How does a small protein grip a surface made mostly of charged and polar side chains, which are already comfortable in water? That is the problem at this site on a Vibrio protein, the Activator of Hsp90 ATPase homologue 1/2-like C-terminal domain-containing protein. All structures and binding effects here are a prediction model's presumably sensible guesses, and none has been measured.

The target sequence: MSAQRGYAALKLQREFRTDGKTLFEAWTQSTMLSRWFGPQEHDVLTASINAVQGGQYKIVLRSPEGGEISHFGEYVVVDPHVHLVFTWVLANQDCGGCADQDTSTLVTLRFEQLDSKLTRLTLLHEKLPDQKAYERHKFGWSSSLDSLEDILQSISQ

The starting design, an 85-residue minibinder: GIAEFRYDRPVSPARFRELFREAVREAEEAVRELARRDPREAARKQPLFDFLIGEVEANAGDPAESGRALGSLITIILRLREALA

This is the structural model for those sequences.
Amino acid sequence: MSAQRGYAALKLQREFRTDGKTLFEAWTQSTMLSRWFGPQEHDVLTASINAVQGGQYKIVLRSPEGGEISHFGEYVVVDPHVHLVFTWVLANQDCGGCADQDTSTLVTLRFEQLDSKLTRLTLLHEKLPDQKAYERHKFGWSSSLDSLEDILQSISQ
Amino acid sequence: GIAEFRYDRPVSPARFRELFREAVREAEEAVRELARRDPREAARKQPLFDFLIGEVEANAGDPAESGRALGSLITIILRLREALA
């Protein structure tokens, strides 16, 4: 895939009060991911995750107005506790999973453990096709990561 | 009122704008009340409302998209009002 196509790369960086293994597992274990994934006020209806190179994932969300949003793709890199790269097919929100592989985008996660209970996540989302997709994903990822922070704090209590 | 809106049921453009204006007013009032009780949560809700208001406006030429955004906005307002009651 060409790294030079798309509107602009989206980059987010957050620090979480947990170790790298736990943070990585929050992204790769369906039971953990189901507790936080998606923007505020969205619910995970199903999550199927096979986090190995060439494995596939599909996550279905219920949006607040009652619609369904499907996110799916394929793992390109799975380096435990350090590095995760997966494709992210842009969903037509009305279509409920009728996505075109030609519109695949790319998400890169890097996990840097700064100490025993502090890990930095860098999220890079490339190949987003336009400003609308960029702004939606900037908001959606930011909101999702807030939820991830909340659930990780709840576990560490 | 806004409670009867459903994103998958058609309404006239004039009715849509009326509902949107009311939803914006109700979101502002709800966030102000939330801010008095829980400023940290209000700081999280404000960007959510701002984003959805922008989505309704940015998609004015696409009734399906603007309808979904308005439906989300209204649903979240009603949830917040119930929690504050």

The binder faces the target with its second and third helices. Each round edits the reference, meaning the best design so far, and is compared with it.

## Round 1: Ser72His

Binder Ser72 rests against target Pro64 and hydrogen-bonds to target Glu65. What does Ser72His do?

Predicted binding is much weaker, and no reliable complex emerges. The ring probably needs more room than this spot beside the target loop offers.

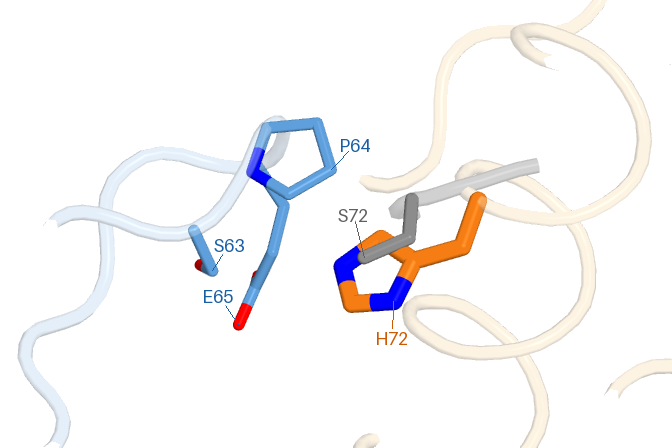
Ser72His, with the old side chain in gray, the new one in orange, and target Ser63, Pro64 and Glu65 in blue. Here and below, any dashes link polar atoms that lie close in one sampled model; the text goes by what most predictions agree on, which may be fewer bonds.

## Round 2: Along helix 3

Binder Arg68 leans on target Glu65, which Gly71 only grazes, while Ile76 meets target Glu41 and Pro64. How does Arg68Tyr/Gly71His/Ile76Asn fare?

It is expected to be a far weaker binder. Its placement is uncertain, and either the added rings or the lost hydrophobic contact could be responsible.

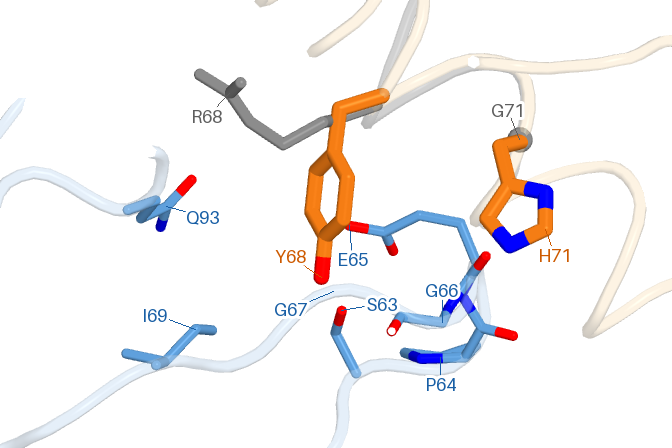
Arg68Tyr/Gly71His overlaid on the reference pose, with target Ser63 through Gly67, Ile69 and Gln93.

## Round 3: Adding glutamates

What follows from Leu48Glu/Ala83Glu, given that the leucine lies against target Gln40 and Phe139 and the alanine has no lasting target contact?

Predicted binding becomes much weaker, with no dependable pose. Burying a charge against phenylalanine is a plausible cause, though the edits are not tested separately.

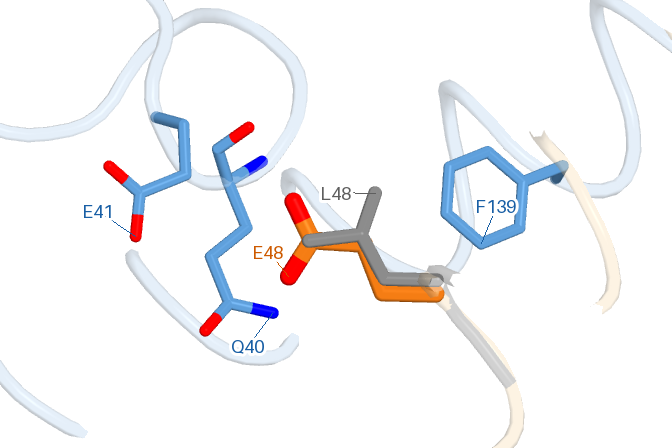
Leu48Glu overlaid on the reference pose, with target Gln40, Glu41 and Phe139.

## Round 4: Loop and helices

Binder Tyr7 and Arg68 both touch target Glu65, and binder Asn59 hydrogen-bonds to target Lys132. Where does Tyr7His/Asn59Asp/Arg68Ile lead?

It leads to far weaker predicted binding. Aspartate could in principle pair with lysine, but the complex is too uncertain to reveal what any edit does.

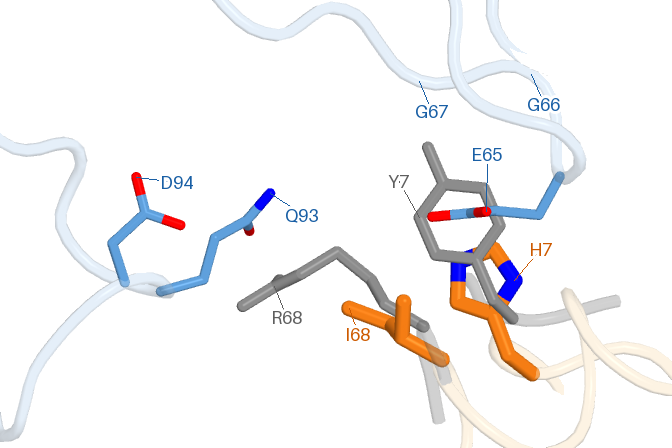
Tyr7His/Arg68Ile near target Glu65, Gly66, Gly67, Gln93 and Asp94.

## Round 5: A pair of valines

In binder helix 3, Thr75 sits against target Pro64, while Ile77 has no regular target partner. What comes of Thr75Val/Ile77Val?

This design is expected to be a much stronger binder and becomes the reference. Val75 keeps the proline contact, and binder Glu41 replaces binder Lys45 in hydrogen-bonding to target Gln40. Trading a hydroxyl for a methyl likely suits the nonpolar proline ring, although Val77, still off the interface, may contribute indirectly.

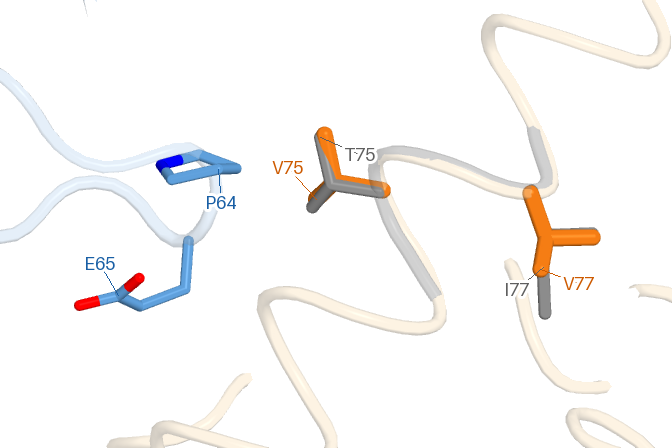
Thr75Val/Ile77Val with target Pro64 and Glu65.

## Round 6: An edit in each helix

Of binder Glu26, Ala58 and Ile76, only the isoleucine steadily touches the target, at Glu41 and Pro64. What does Glu26Arg/Ala58Ser/Ile76Val change?

Predicted binding is stronger, and all three edits carry forward. Val76 keeps the same partners, and binder Leu48 now also reaches target Glu41. The smaller side chain may let the helices settle closer, but Arg26 and Ser58 could matter despite staying clear of the target.

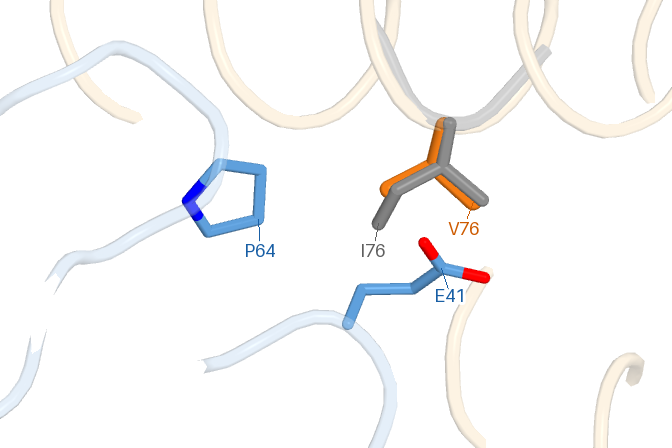
Ile76Val beside target Glu41 and Pro64.

## Round 7: Leu52Trp

Leu52, in binder helix 2, makes no consistent contact with the target. What happens with the larger side chain of Leu52Trp?

The expected result is a much weaker binder. Trp52 reaches target Pro64, but binder Leu48 loses target Glu41, and the contacts around target Gln40 rearrange. The bulky ring seems to gain its contact by disturbing its neighbours' fit.

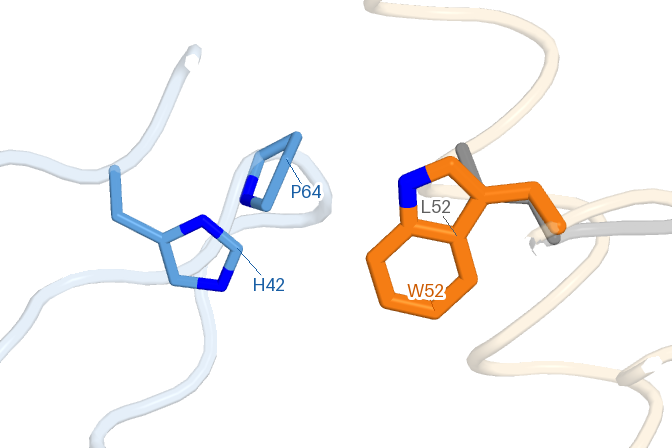
Leu52Trp with target His42 and Pro64.

## Round 8: Proline and alanines

Binder Tyr7 touches target Glu65, binder Glu41 hydrogen-bonds to target Gln40, and binder Ser72 engages target Pro64 and Glu65. How does Tyr7Pro/Glu41Ala/Ser72Ala compare?

Its predicted binding is weaker. Pro7 and Ala41 lose touch with the target, while Ala72 still nestles against the loop without serine's hydrogen bond. Any of these losses might account for the decline.

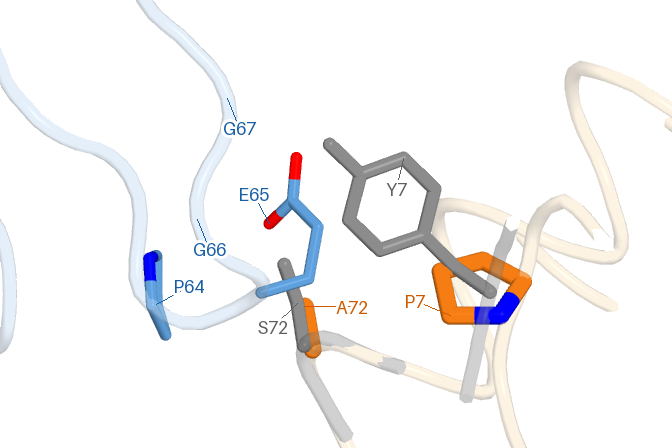
Tyr7Pro/Ser72Ala along target Pro64, Glu65, Gly66 and Gly67.

## Round 9: Val76Thr

Binder Val76 fits against target Glu41 and Pro64. Does Val76Thr, similar in shape but more polar, make a difference?

Yes, predicted binding is weaker. Thr76 only brushes those partners, binder Leu48 slips off target Glu41, and the hydrogen bonds to target Gln40 shift. With size nearly unchanged, this suggests that the position needs a nonpolar surface.

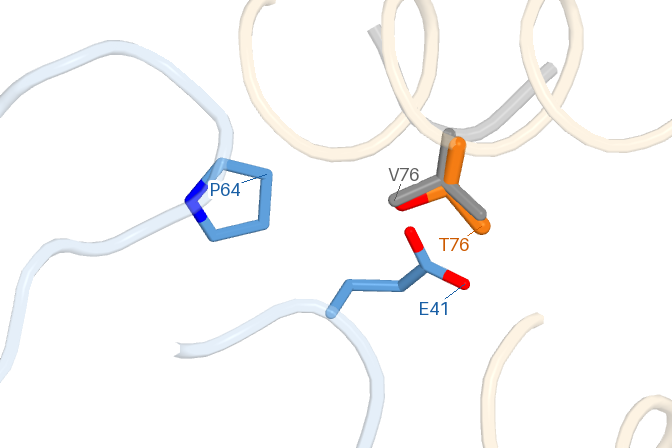
Val76Thr next to target Glu41 and Pro64.

## Round 10: Pro47Arg

Pro47, in binder helix 2, lies against target Phe139. What is the effect of Pro47Arg?

The variant is expected to be a stronger binder and takes over as the reference. Arg47 forms a salt bridge with target Asp146, adding positive charge opposite an acidic stretch of helix. That pairing probably helps, and removing proline may also steady the binder's helix.

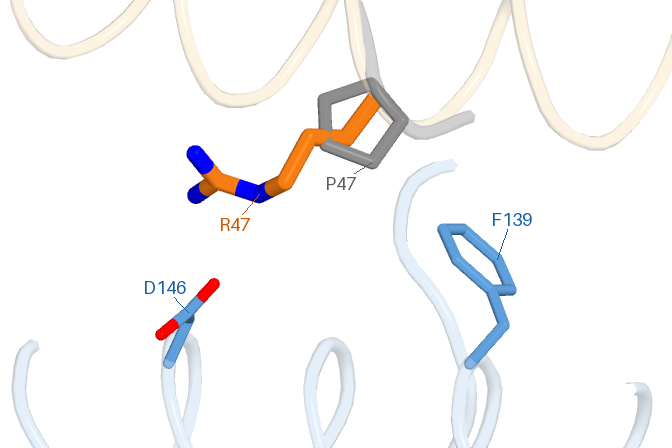
Pro47Arg with target Phe139 and Asp146.

## Round 11: Arginines and a leucine

Binder Arg40 pairs with target Glu149, and binder Leu48 covers target Gln40, Glu41 and Phe139. Binder Arg79 holds target Glu41 by both side chain and backbone. What about Arg40Tyr/Leu48His/Arg79Lys?

Predicted binding comes out weaker. Tyr40 offers a hydrogen bond in place of a salt bridge, His48 keeps its neighbours but is more polar, and Lys79 retains the salt bridge without the backbone bond. Like charges also draw close across the interface, so the cost may be shared.

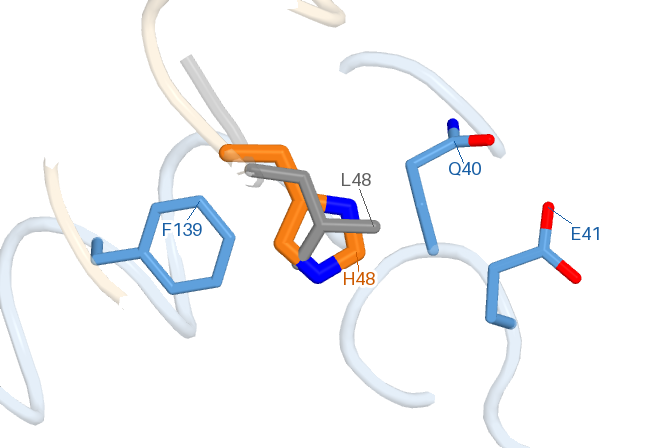
Leu48His among target Gln40, Glu41 and Phe139.

## Round 12: Three arginines

The binder's Arg44 bridges to target Asp146 and Asp150, its Arg68 touches target Glu65, and its Arg79 grips target Glu41. How does Arg44Val/Arg68Lys/Arg79Pro turn out?

A far weaker binder is expected, and it cannot be placed with confidence. Valine and proline cannot form salt bridges, and proline may also distort helix 3.

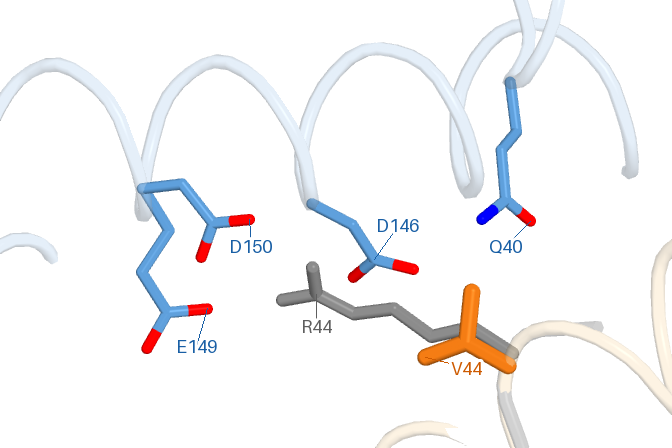
Arg44Val overlaid on the reference pose, with target Gln40, Asp146, Glu149 and Asp150.

## Round 13: Glu55Asn

Glu55, in binder helix 2, lies along target Arg136 and forms a salt bridge with it. What does Glu55Asn bring?

It brings weaker predicted binding. Asn55 still hydrogen-bonds to the arginine, but binder Glu65 loses its own bridge to that residue, and binder Asn59 loses its bond to target Lys132. Glutamate's charge and reach apparently support a wider network.

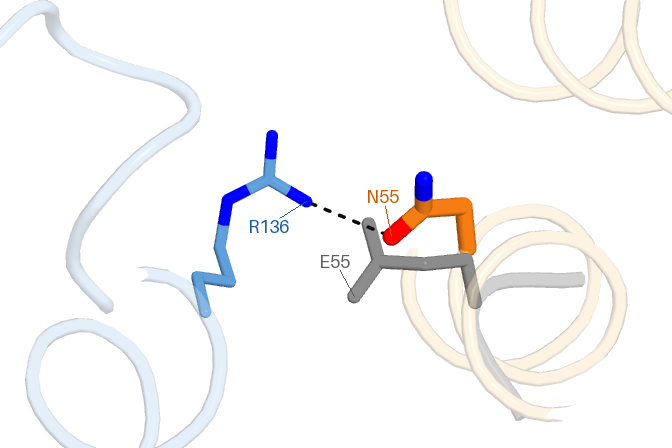
Glu55Asn facing target Arg136.

## Round 14: Gly71Ala

Gly71, in binder helix 3, just skims target Glu65. Does the extra methyl of Gly71Ala matter?

Predicted binding is essentially unchanged, so the reference keeps glycine. Ala71 makes the same faint contact, suggesting room for a methyl but little for it to do.

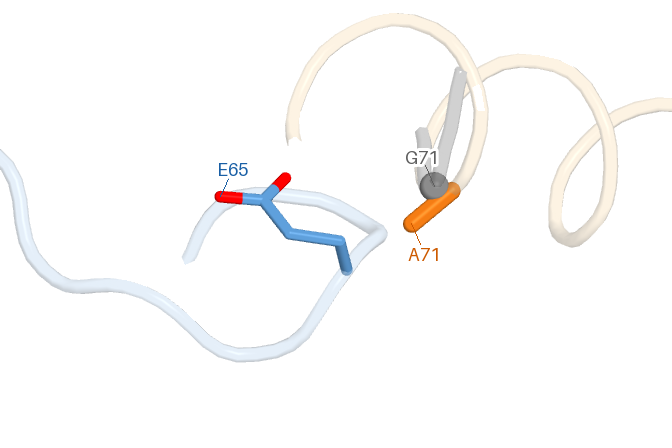
Gly71Ala near target Glu65.

## Round 15: Leucines and an arginine

The binder's Arg44 pairs with target Asp146 and Asp150, its Lys45 with target Glu41 while touching target Gln40, and its Val75 meets target Pro64. What does Arg44Leu/Lys45Arg/Val75Leu produce?

Predicted binding is much weaker, with no trustworthy arrangement of the chains. As in round 12, losing Arg44 is a reasonable suspect, but neither round isolates it, and the larger residues at 45 and 75 may crowd the interface.

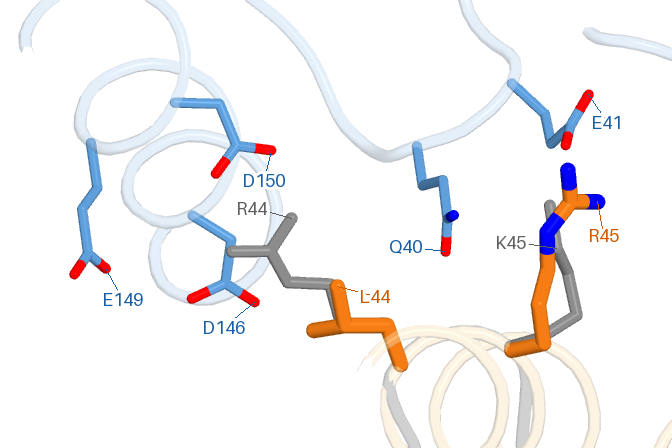
Arg44Leu/Lys45Arg overlaid on the reference pose, with target Gln40, Glu41, Asp146, Glu149 and Asp150.

## Round 16: Branching and charge

Binder Leu48 contacts target Gln40, Glu41 and Phe139, while binder Val76 contacts target Glu41 and Pro64. How does the design respond to Leu48Ile/Val76Asp?

It is expected to be a much weaker binder. The modelled pose changes, with Ile48 glancing off target Glu25, Met32 and Ile155, and Asp76 hydrogen-bonding to target Thr31. An aspartate would plausibly be repelled by target Glu41 at the original site, though isoleucine's shape may also contribute.

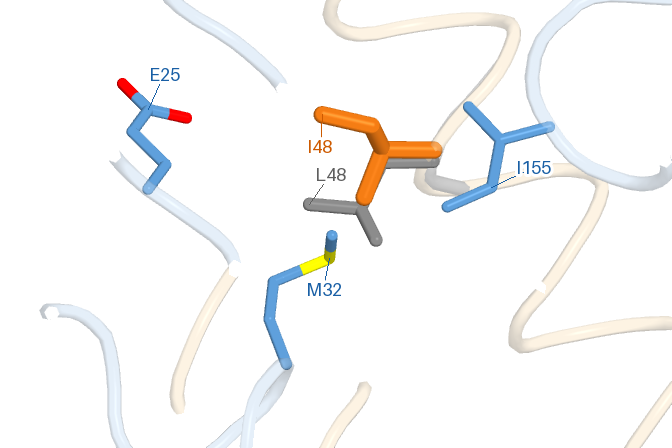
Leu48Ile, with the reference binder overlaid on the new pose beside target Glu25, Met32 and Ile155.

## What this target wants

The best design is the reference from round 10, carrying Glu26Arg/Pro47Arg/Ala58Ser/Thr75Val/Ile76Val/Ile77Val. Its interface is confidently modelled, and its predicted binding is much stronger than the starting design's.

Its sequence: GIAEFRYDRPVSPARFRELFREAVRRAEEAVRELARRDPREAARKQRLFDFLIGEVESNAGDPAESGRALGSLIVVVLRLREALA

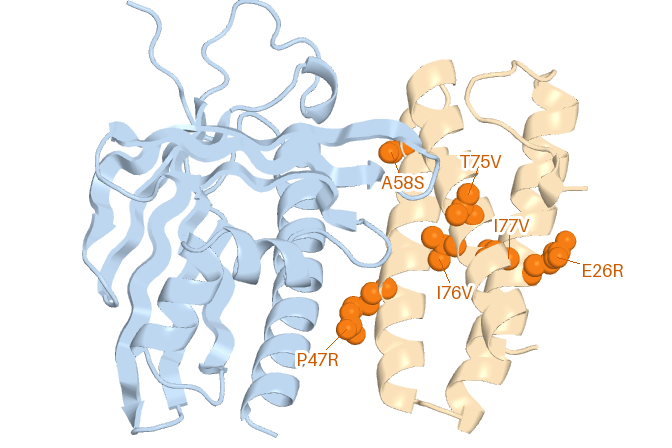
The final complex, with the target in pale blue, the binder in pale orange, and side chains that differ from the start as orange spheres.

The predictions favor a snug nonpolar centre. Around target Pro64, that means compact valines at binder positions 75 and 76 and a small serine at 72 that can hydrogen-bond to target Glu65. Binder Leu48 and the untested Phe51 cover target Phe139.

Around this centre, they favor complementary charges. Binder Arg40, Arg44 and Arg47 face the patch of target Asp146, Glu149 and Asp150. Binder Lys45 and Arg79 hold target Glu41, while binder Glu55 and Glu65 answer target Arg136. Among these, single edits directly support arginine at 47 and glutamate at 55.

The clearest things to avoid in the binder are bulky rings at 52 and 72, polarity at 76, and a short neutral residue at 55. Combined edits also argue, less decisively, against making position 48 polar or giving up the arginines at 44 and 79.